# Designing a minibinder against fungal Prefoldin subunit 3

Target, Prefoldin subunit 3 from fungi: MATASPSGSEQKLQSTPSGIPQAPFIEDVESHLGGPDVPVQATLQKFQEALQKYKIMESSTFSRSKSLQEKIPDIEKTLAMVEHLKELREEGKGMETRFELHDTLYASAEIEPVDEVNLWLGANVMLSYPLEEAITLLSSKLSTAQKSLKSADSDLDFLRDQITTMEVNIARTHNWDVRRRREG

Starting minibinder: QRRRIEVVIAVFDDADEESIERFLRRLFGRRGRPVPPRFSADDPDYVIVPYVTPDTVVVAIAIRRKRQ

The predicted pose of the binder on its target:
Amino acid sequence: MATASPSGSEQKLQSTPSGIPQAPFIEDVESHLGGPDVPVQATLQKFQEALQKYKIMESSTFSRSKSLQEKIPDIEKTLAMVEHLKELREEGKGMETRFELHDTLYASAEIEPVDEVNLWLGANVMLSYPLEEAITLLSSKLSTAQKSLKSADSDLDFLRDQITTMEVNIARTHNWDVRRRREG
Amino acid sequence: QRRRIEVVIAVFDDADEESIERFLRRLFGRRGRPVPPRFSADDPDYVIVPYVTPDTVVVAIAIRRKRQ
Repeated sequence: MATASPSGSEQKLQSTPSGIPQAPFIEDVESHLGGPDVPVQATLQKFQEALQKYKIMESSTFSRSKSLQEKIPDIEKTLAMVEHLKELREEGKGMETRFELHDTLYASAEIEPVDEVNLWLGANVMLSYPLEEAITLLSSKLSTAQKSLKSADSDLDFLRDQITTMEVNIARTHNWDVRRRREG
Repeated sequence: QRRRIEVVIAVFDDADEESIERFLRRLFGRRGRPVPPRFSADDPDYVIVPYVTPDTVVVAIAIRRKRQ
């Protein structure tokens, strides 16, 4: 009775909250194929196509994770600087700096507290913000970036597991076919 | 003779004088002149570079992206 369903291979597979499908694990190649004499080529092609899709997703997710890892420190440092400027303003203190008064003449001065800053945050856009609004904006961007990084790293771990599962499925299917041909 | 003061915060990979000057000239015009930055050998997380143009003094706070 060869009524073994192709269970697990193209049926409902759970996805992560990110929508990445879970790879099926093939426990028994013969049962998955539906019989001892079923050719493996279509199944191997499906597995290879799925593996390629997972690898593309992993590469894209890795690039996004790396971009976020680089962006988060920039946001953190910018936020800390704006917070420092706000603290100085609240204390009535300025920033000490040096000005050129003439071609060869420099002076040290304290720059009065400021109420606004121009932020260069990427995308080649510089915008002016009151200090309080800048802090709110930067805090929100930081939180979003941190959440996105955590999600991307979780997706990477999941994708790498799915890639391994598909590689095992392919190897098991191939080895089953080789053994079948030698014995039959 | 009163110049407008603007504060700009930007992050740099190499917060060296040439890179900061190139940024400021691009944004605020080539007729401005940077004031040499004050360096601290102990904690150079950022530098403050004034950039003086005919109508504006730009106080650039150049944050170093990395390295203590």

All structures here were computed, and every effect on binding is a prediction drawn from them, not a measurement.

## Trial 1: R33H/Y46L

With R33H/Y46L, the design was predicted to bind much more weakly than the starting sequence. The binder's loop residue Arg33 had formed a salt bridge with target Glu100, and Tyr46, on its second strand, had rested against target Met81. Histidine is shorter than arginine and mostly uncharged, while leucine lacks tyrosine's broad ring, so either replacement may have been costly. The variant could not be placed reliably on the target, leaving its contacts unknown.

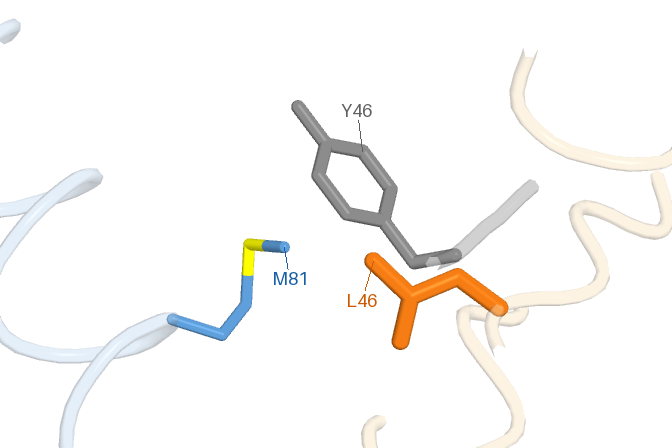
Y46L beside target Met81, with the old side chain in gray, the new one in orange and the target's residues in blue. The close-ups each come from a single predicted structure, whose polar contacts are dashed; the text goes by what most predictions agree on, which may be fewer bonds.

## Trial 2: V7T/R64M

V7T/R64M made predicted binding far weaker. Val7, on the binder's first strand, had nestled against target Val114 and Val117 while its backbone paired with Asn118. Threonine would bring a hydroxyl into that nonpolar spot. Arg64, on the third strand, had hydrogen-bonded to target Lys77 through its backbone, which methionine could also do in principle. No dependable model of the complex emerged to test either idea.

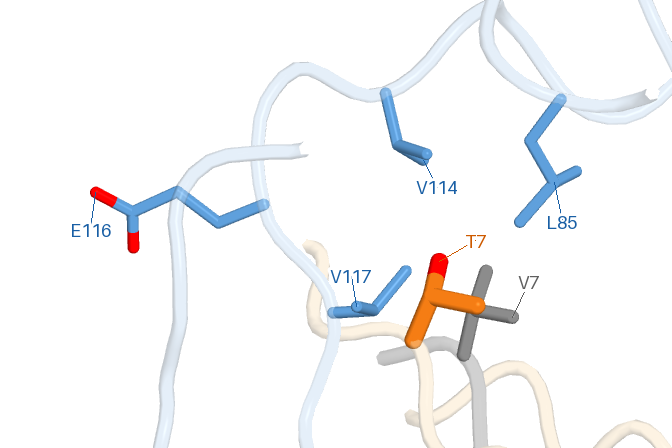
V7T near target Leu85, Val114, Glu116 and Val117.

## Trial 3: P36H/V59I

The P36H/V59I variant was expected to be a weaker binder. Pro36, in a binder loop, had leaned on target Tyr106, and Val59, on the third strand, had met target Ile111. Losing proline may have loosened the loop, or isoleucine may have crowded a snug contact, but the variant's position was too uncertain to tell.

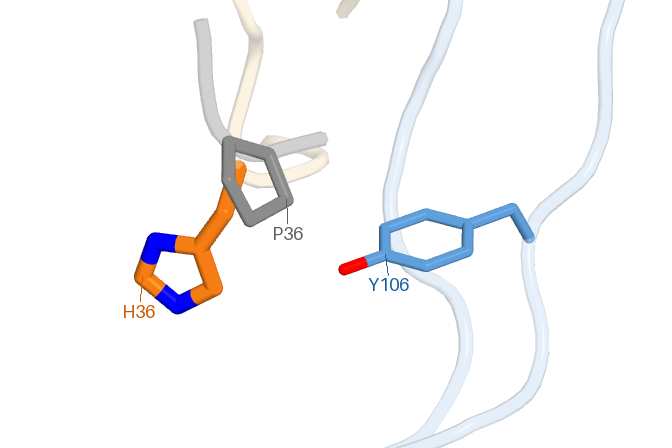
P36H beside target Tyr106.

## Trial 4: I9V

I9V alone was predicted to bind worse. On the binder's first strand, Ile9 had reached target Met81, Val117 and Leu119, with backbone hydrogen bonds to Asn118 and Trp120. Val9 picked up Thr78 but gave up Leu119 and the bond to Trp120. Being a carbon smaller, valine probably filled this hydrophobic space between the target's helix and strand less completely.

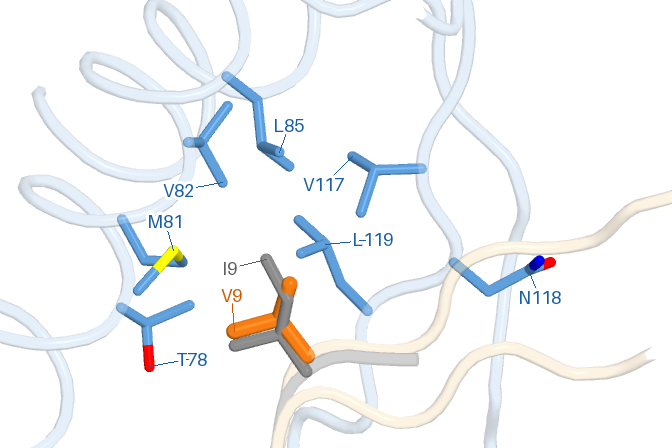
I9V among target Thr78, Met81, Val82, Val117 and Leu119.

## Trial 5: P36F/R65Y

After P36F/R65Y, the modelled interface deteriorated sharply. Besides changing the proline that touched target Tyr106, this trial removed the salt bridge between Arg65, near the binder's C-terminus, and target Asp74. Tyrosine has no positive charge to offer an aspartate, which may explain part of the decline. The new rings' contacts could not be established.

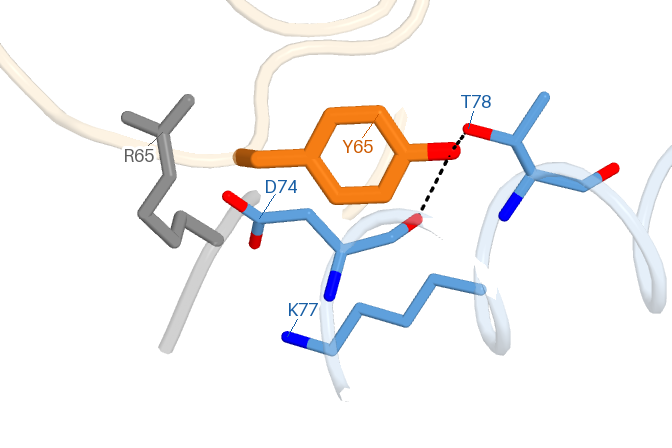
R65Y near target Asp74, Lys77 and Thr78.

## Trial 6: F23A/P34S

F23A/P34S gave weaker predicted binding. Phe23, on the binder's helix, had lain against target Trp120, whereas the loop residue Pro34 had only brushed target Glu100. Trimming a phenyl ring to a methyl group seems the likelier cause, though serine could also have made the loop more flexible. The prediction did not settle on a trustworthy binding arrangement.

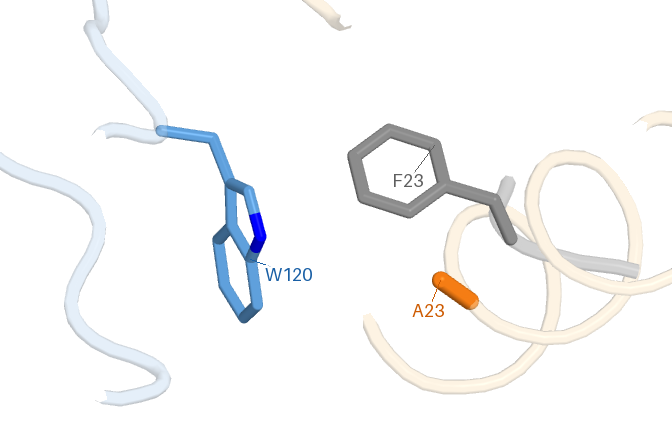
F23A beside target Trp120, with the variant overlaid on the earlier design.

## Trial 7: E6S/V8E

The design carrying E6S/V8E was expected to be a much weaker binder. Both positions lie on the binder's first strand, where Glu6 had grazed target Asn118 and Val8 had sat firmly against Asn118 and Met126. Glutamate at position 8 would put a charge beside methionine and remove a residue well suited to a strand. That explanation is tentative, as the variant's placement was unreliable.

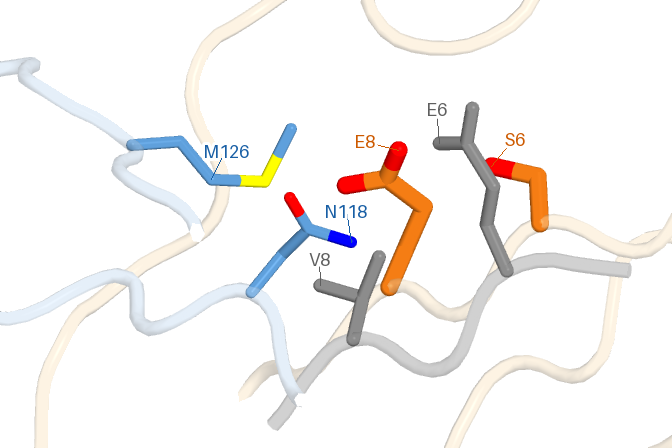
E6S/V8E near target Asn118 and Met126, with the variant overlaid on the earlier design.

## Trial 8: V8K/R64Q

V8K/R64Q was predicted to bind far worse. Glutamine replaced the binder arginine whose backbone had bonded to target Lys77, and lysine replaced the valine facing target Asn118 and Met126. No clear binding mode was found. Both signs of charge had now fared poorly at position 8, suggesting a preference for a nonpolar side chain, although neither was tried alone.

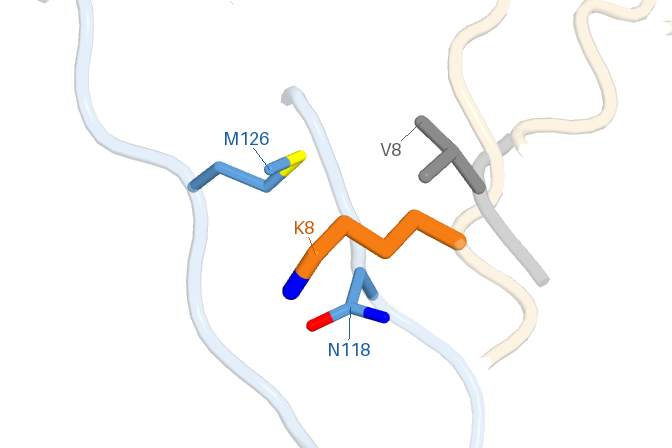
V8K near target Asn118 and Met126, with the variant overlaid on the earlier design.

## Trial 9: I61Y/R65D

Predicted binding was much weaker with I61Y/R65D. Ile61, on the binder's third strand, had fitted among target Met81, Leu85 and Met95, a greasy patch where tyrosine may be too bulky and polar. Aspartate at position 65 would meet target Asp74 with a like charge instead of a salt bridge. Either could account for the result, and the model was too doubtful to distinguish them.

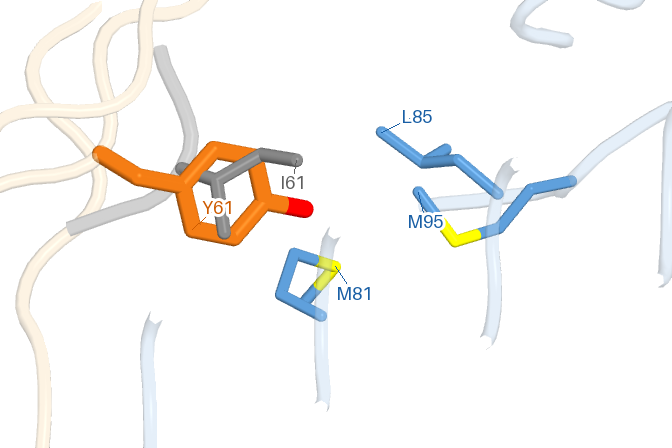
I61Y among target Met81, Leu85 and Met95.

## Trial 10: A10H

With A10H, the design was predicted to bind more tightly, and it became the current lead. Ala10, on the binder's first strand, had pressed against target Trp120, yet His10 only skimmed that ring. Elsewhere, binder Ile9 gained contact with target Val82 but lost its backbone bond to Trp120, and binder Phe23 took over from Phe28 against target Met126. The histidine's own contact did not explain the gain, which may have come from this resettling of its neighbours.

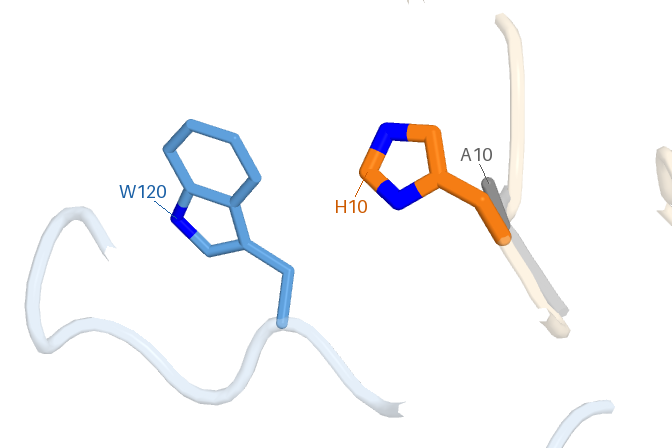
A10H beside target Trp120.

## Trial 11: L27F/R38A

Adding L27F/R38A to the current lead improved the modelled interface, and both replacements were carried forward. On the binder's helix, Phe27 kept leucine's contacts with target Trp120 and Met126, offering a ring that suits both tryptophan and methionine. Binder Phe28 regained Met126, while Val7 lost touch with target Val117.

In the binder's loop, Arg38 had by then formed a salt bridge with target Glu100 and hydrogen bonds to Tyr106 and the Asp103 backbone. Ala38 instead lay against target Arg98 and paired with it backbone to backbone. The small side chain may have let the loop approach that strand, though the two replacements' contributions could not be separated.

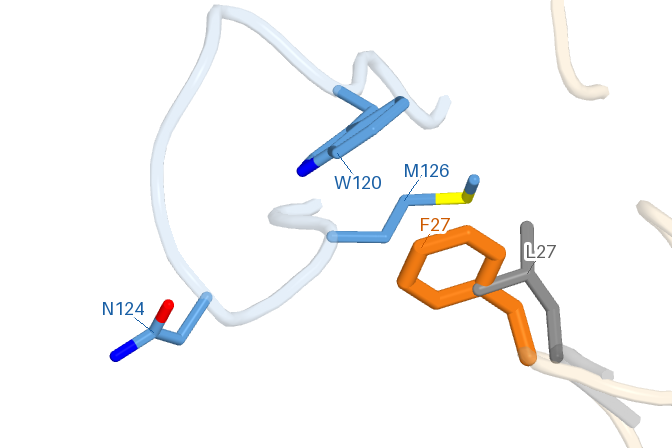
L27F near target Trp120, Asn124 and Met126.

## Trial 12: F39S/D42L

F39S/D42L was expected to be a stronger binder and took over as the current lead. Neither of these binder loop positions touched the target consistently, before or after. However, nearby Ala41 gained contact with target Arg98. The benefit was probably indirect, perhaps through a change in loop shape, and could not be assigned to either replacement.

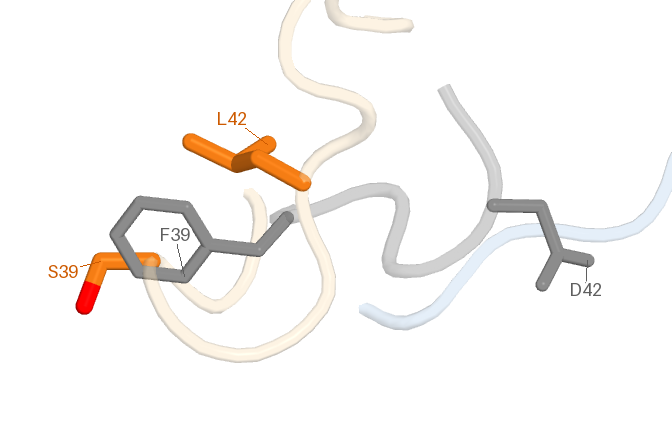
F39S/D42L, with the old binder overlaid on the new one and no target residue close enough to be drawn.

## Trial 13: E6V/F27Y

E6V/F27Y was predicted to bind more weakly than the current lead. Binder Val6 touched target Asn118 as lightly as glutamate had. Tyr27 kept target Trp120 but lost Met126, and its helix neighbours also slipped, Arg26 from Trp120 and Phe28 from Met126. The added hydroxyl may have fitted poorly on this nonpolar surface and shifted the helix, although an effect of E6V could not be excluded.

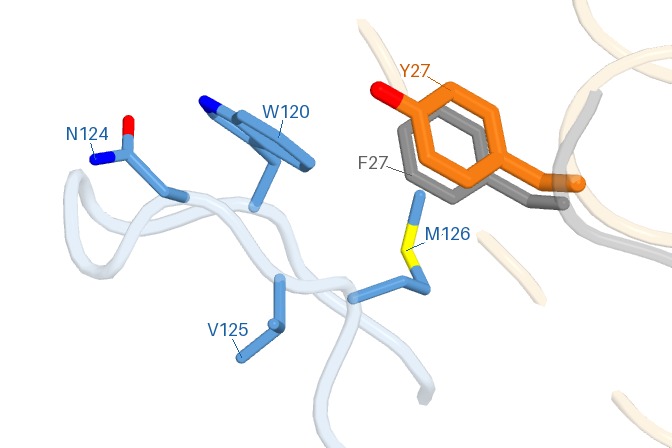
F27Y near target Trp120, Asn124, Val125 and Met126.

## Trial 14: I9V/V11E

The modelled interface deteriorated greatly with I9V/V11E, both on the binder's first strand. Val9 held target Met81 and Val117 but lost Thr78 and Val82, in keeping with the underfilling inferred earlier. Glu11 gained a hydrogen bond to target Thr78, but stayed against Asp74, where the negative charges probably repelled each other. Binder Ala38 also lost its backbone bond to target Arg98. Renewed contact between binder Phe23 and target Trp120 did not compensate.

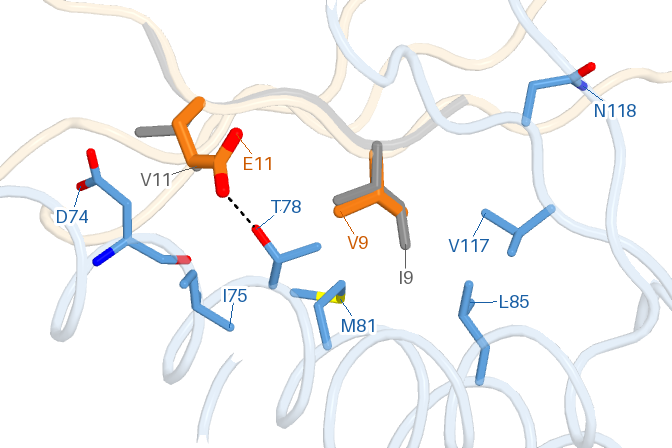
I9V/V11E near target Asp74, Thr78, Met81, Val117 and Asn118.

## Trial 15: V7L/V8N

For V7L/V8N, predicted binding was far weaker. Binder Val7 had touched target Val114 and paired with the Asn118 backbone, while Val8 had covered Asn118 and Met126. Leucine and asparagine both lack the branching near the backbone that helps valine favor a strand, and asparagine is also polar. Strand pairing may have suffered, but the variant had no well-defined position from which to judge.

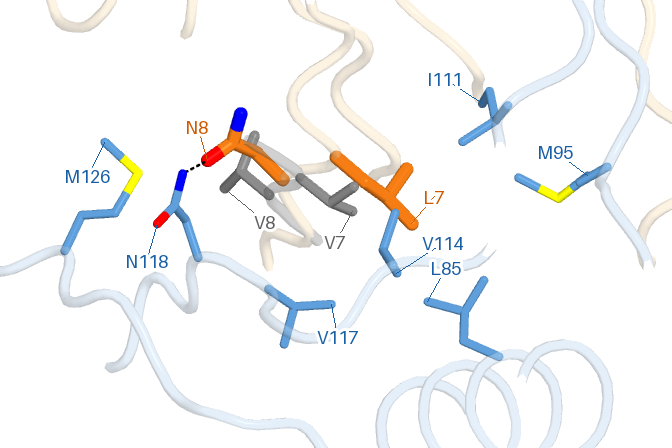
V7L/V8N near target Val114, Val117, Asn118 and Met126.

## Trial 16: R26M

R26M left predicted binding about the same, and the current lead was retained. Arg26, on the binder's helix, had rested against target Trp120, whereas Met26 made no lasting contact with the target. Arginine can interact favorably with an aromatic ring, but here that contact apparently contributed little.

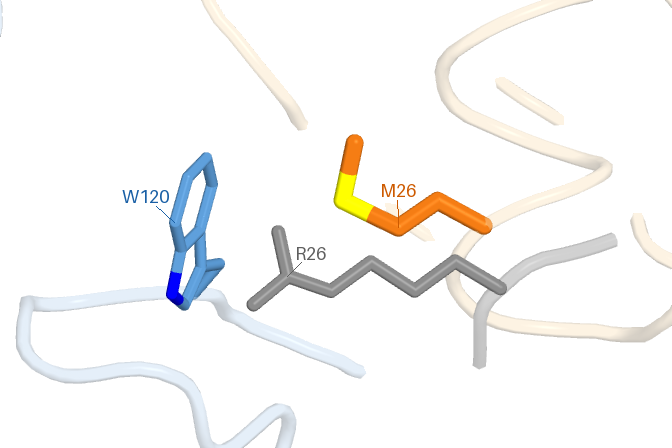
R26M beside target Trp120.

## The final design

The best design came from trial 12 and carried A10H/L27F/R38A/F39S/D42L. It was predicted to bind far better than the starting sequence, and its interface was modelled with confidence.

Final minibinder: QRRRIEVVIHVFDDADEESIERFLRRFFGRRGRPVPPASSALDPDYVIVPYVTPDTVVVAIAIRRKRQ

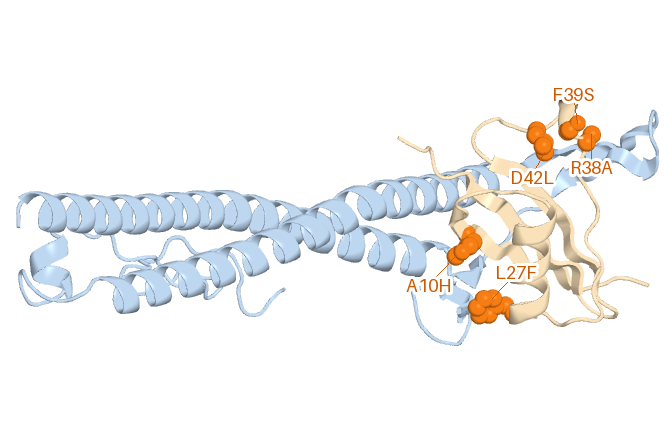
The whole final complex, with the target in pale blue, the binder in pale orange and the side chains that differ from the start as orange spheres.

## What this target wants from a binder

The predictions favor a binder strand that pairs with target Asn118 and presents branched, nonpolar side chains: Val7 toward target Val114, Val8 toward Met126, and Ile9 toward Met81, Val82 and Val117. Alongside it, binder Tyr46 and Ile61 cover target Met81, Ile61 also reaches Leu85, and Val59 meets Ile111.

Around target Trp120 and Met126, the favored design places rings: His10, Phe23, Phe27 and Phe28. Its loop makes backbone bonds from Pro36 to target Glu100 and from a small Ala38 to Arg98, while Arg65 supplies a positive charge for target Asp74.

The predictions argue against shortening binder Ile9 to valine, putting polar or charged residues at position 8, shrinking Phe23, using tyrosine at 27 or 61, and placing acidic residues at 11 or 65 near target Asp74. Of these, only I9V was tried alone, so the others are less certain.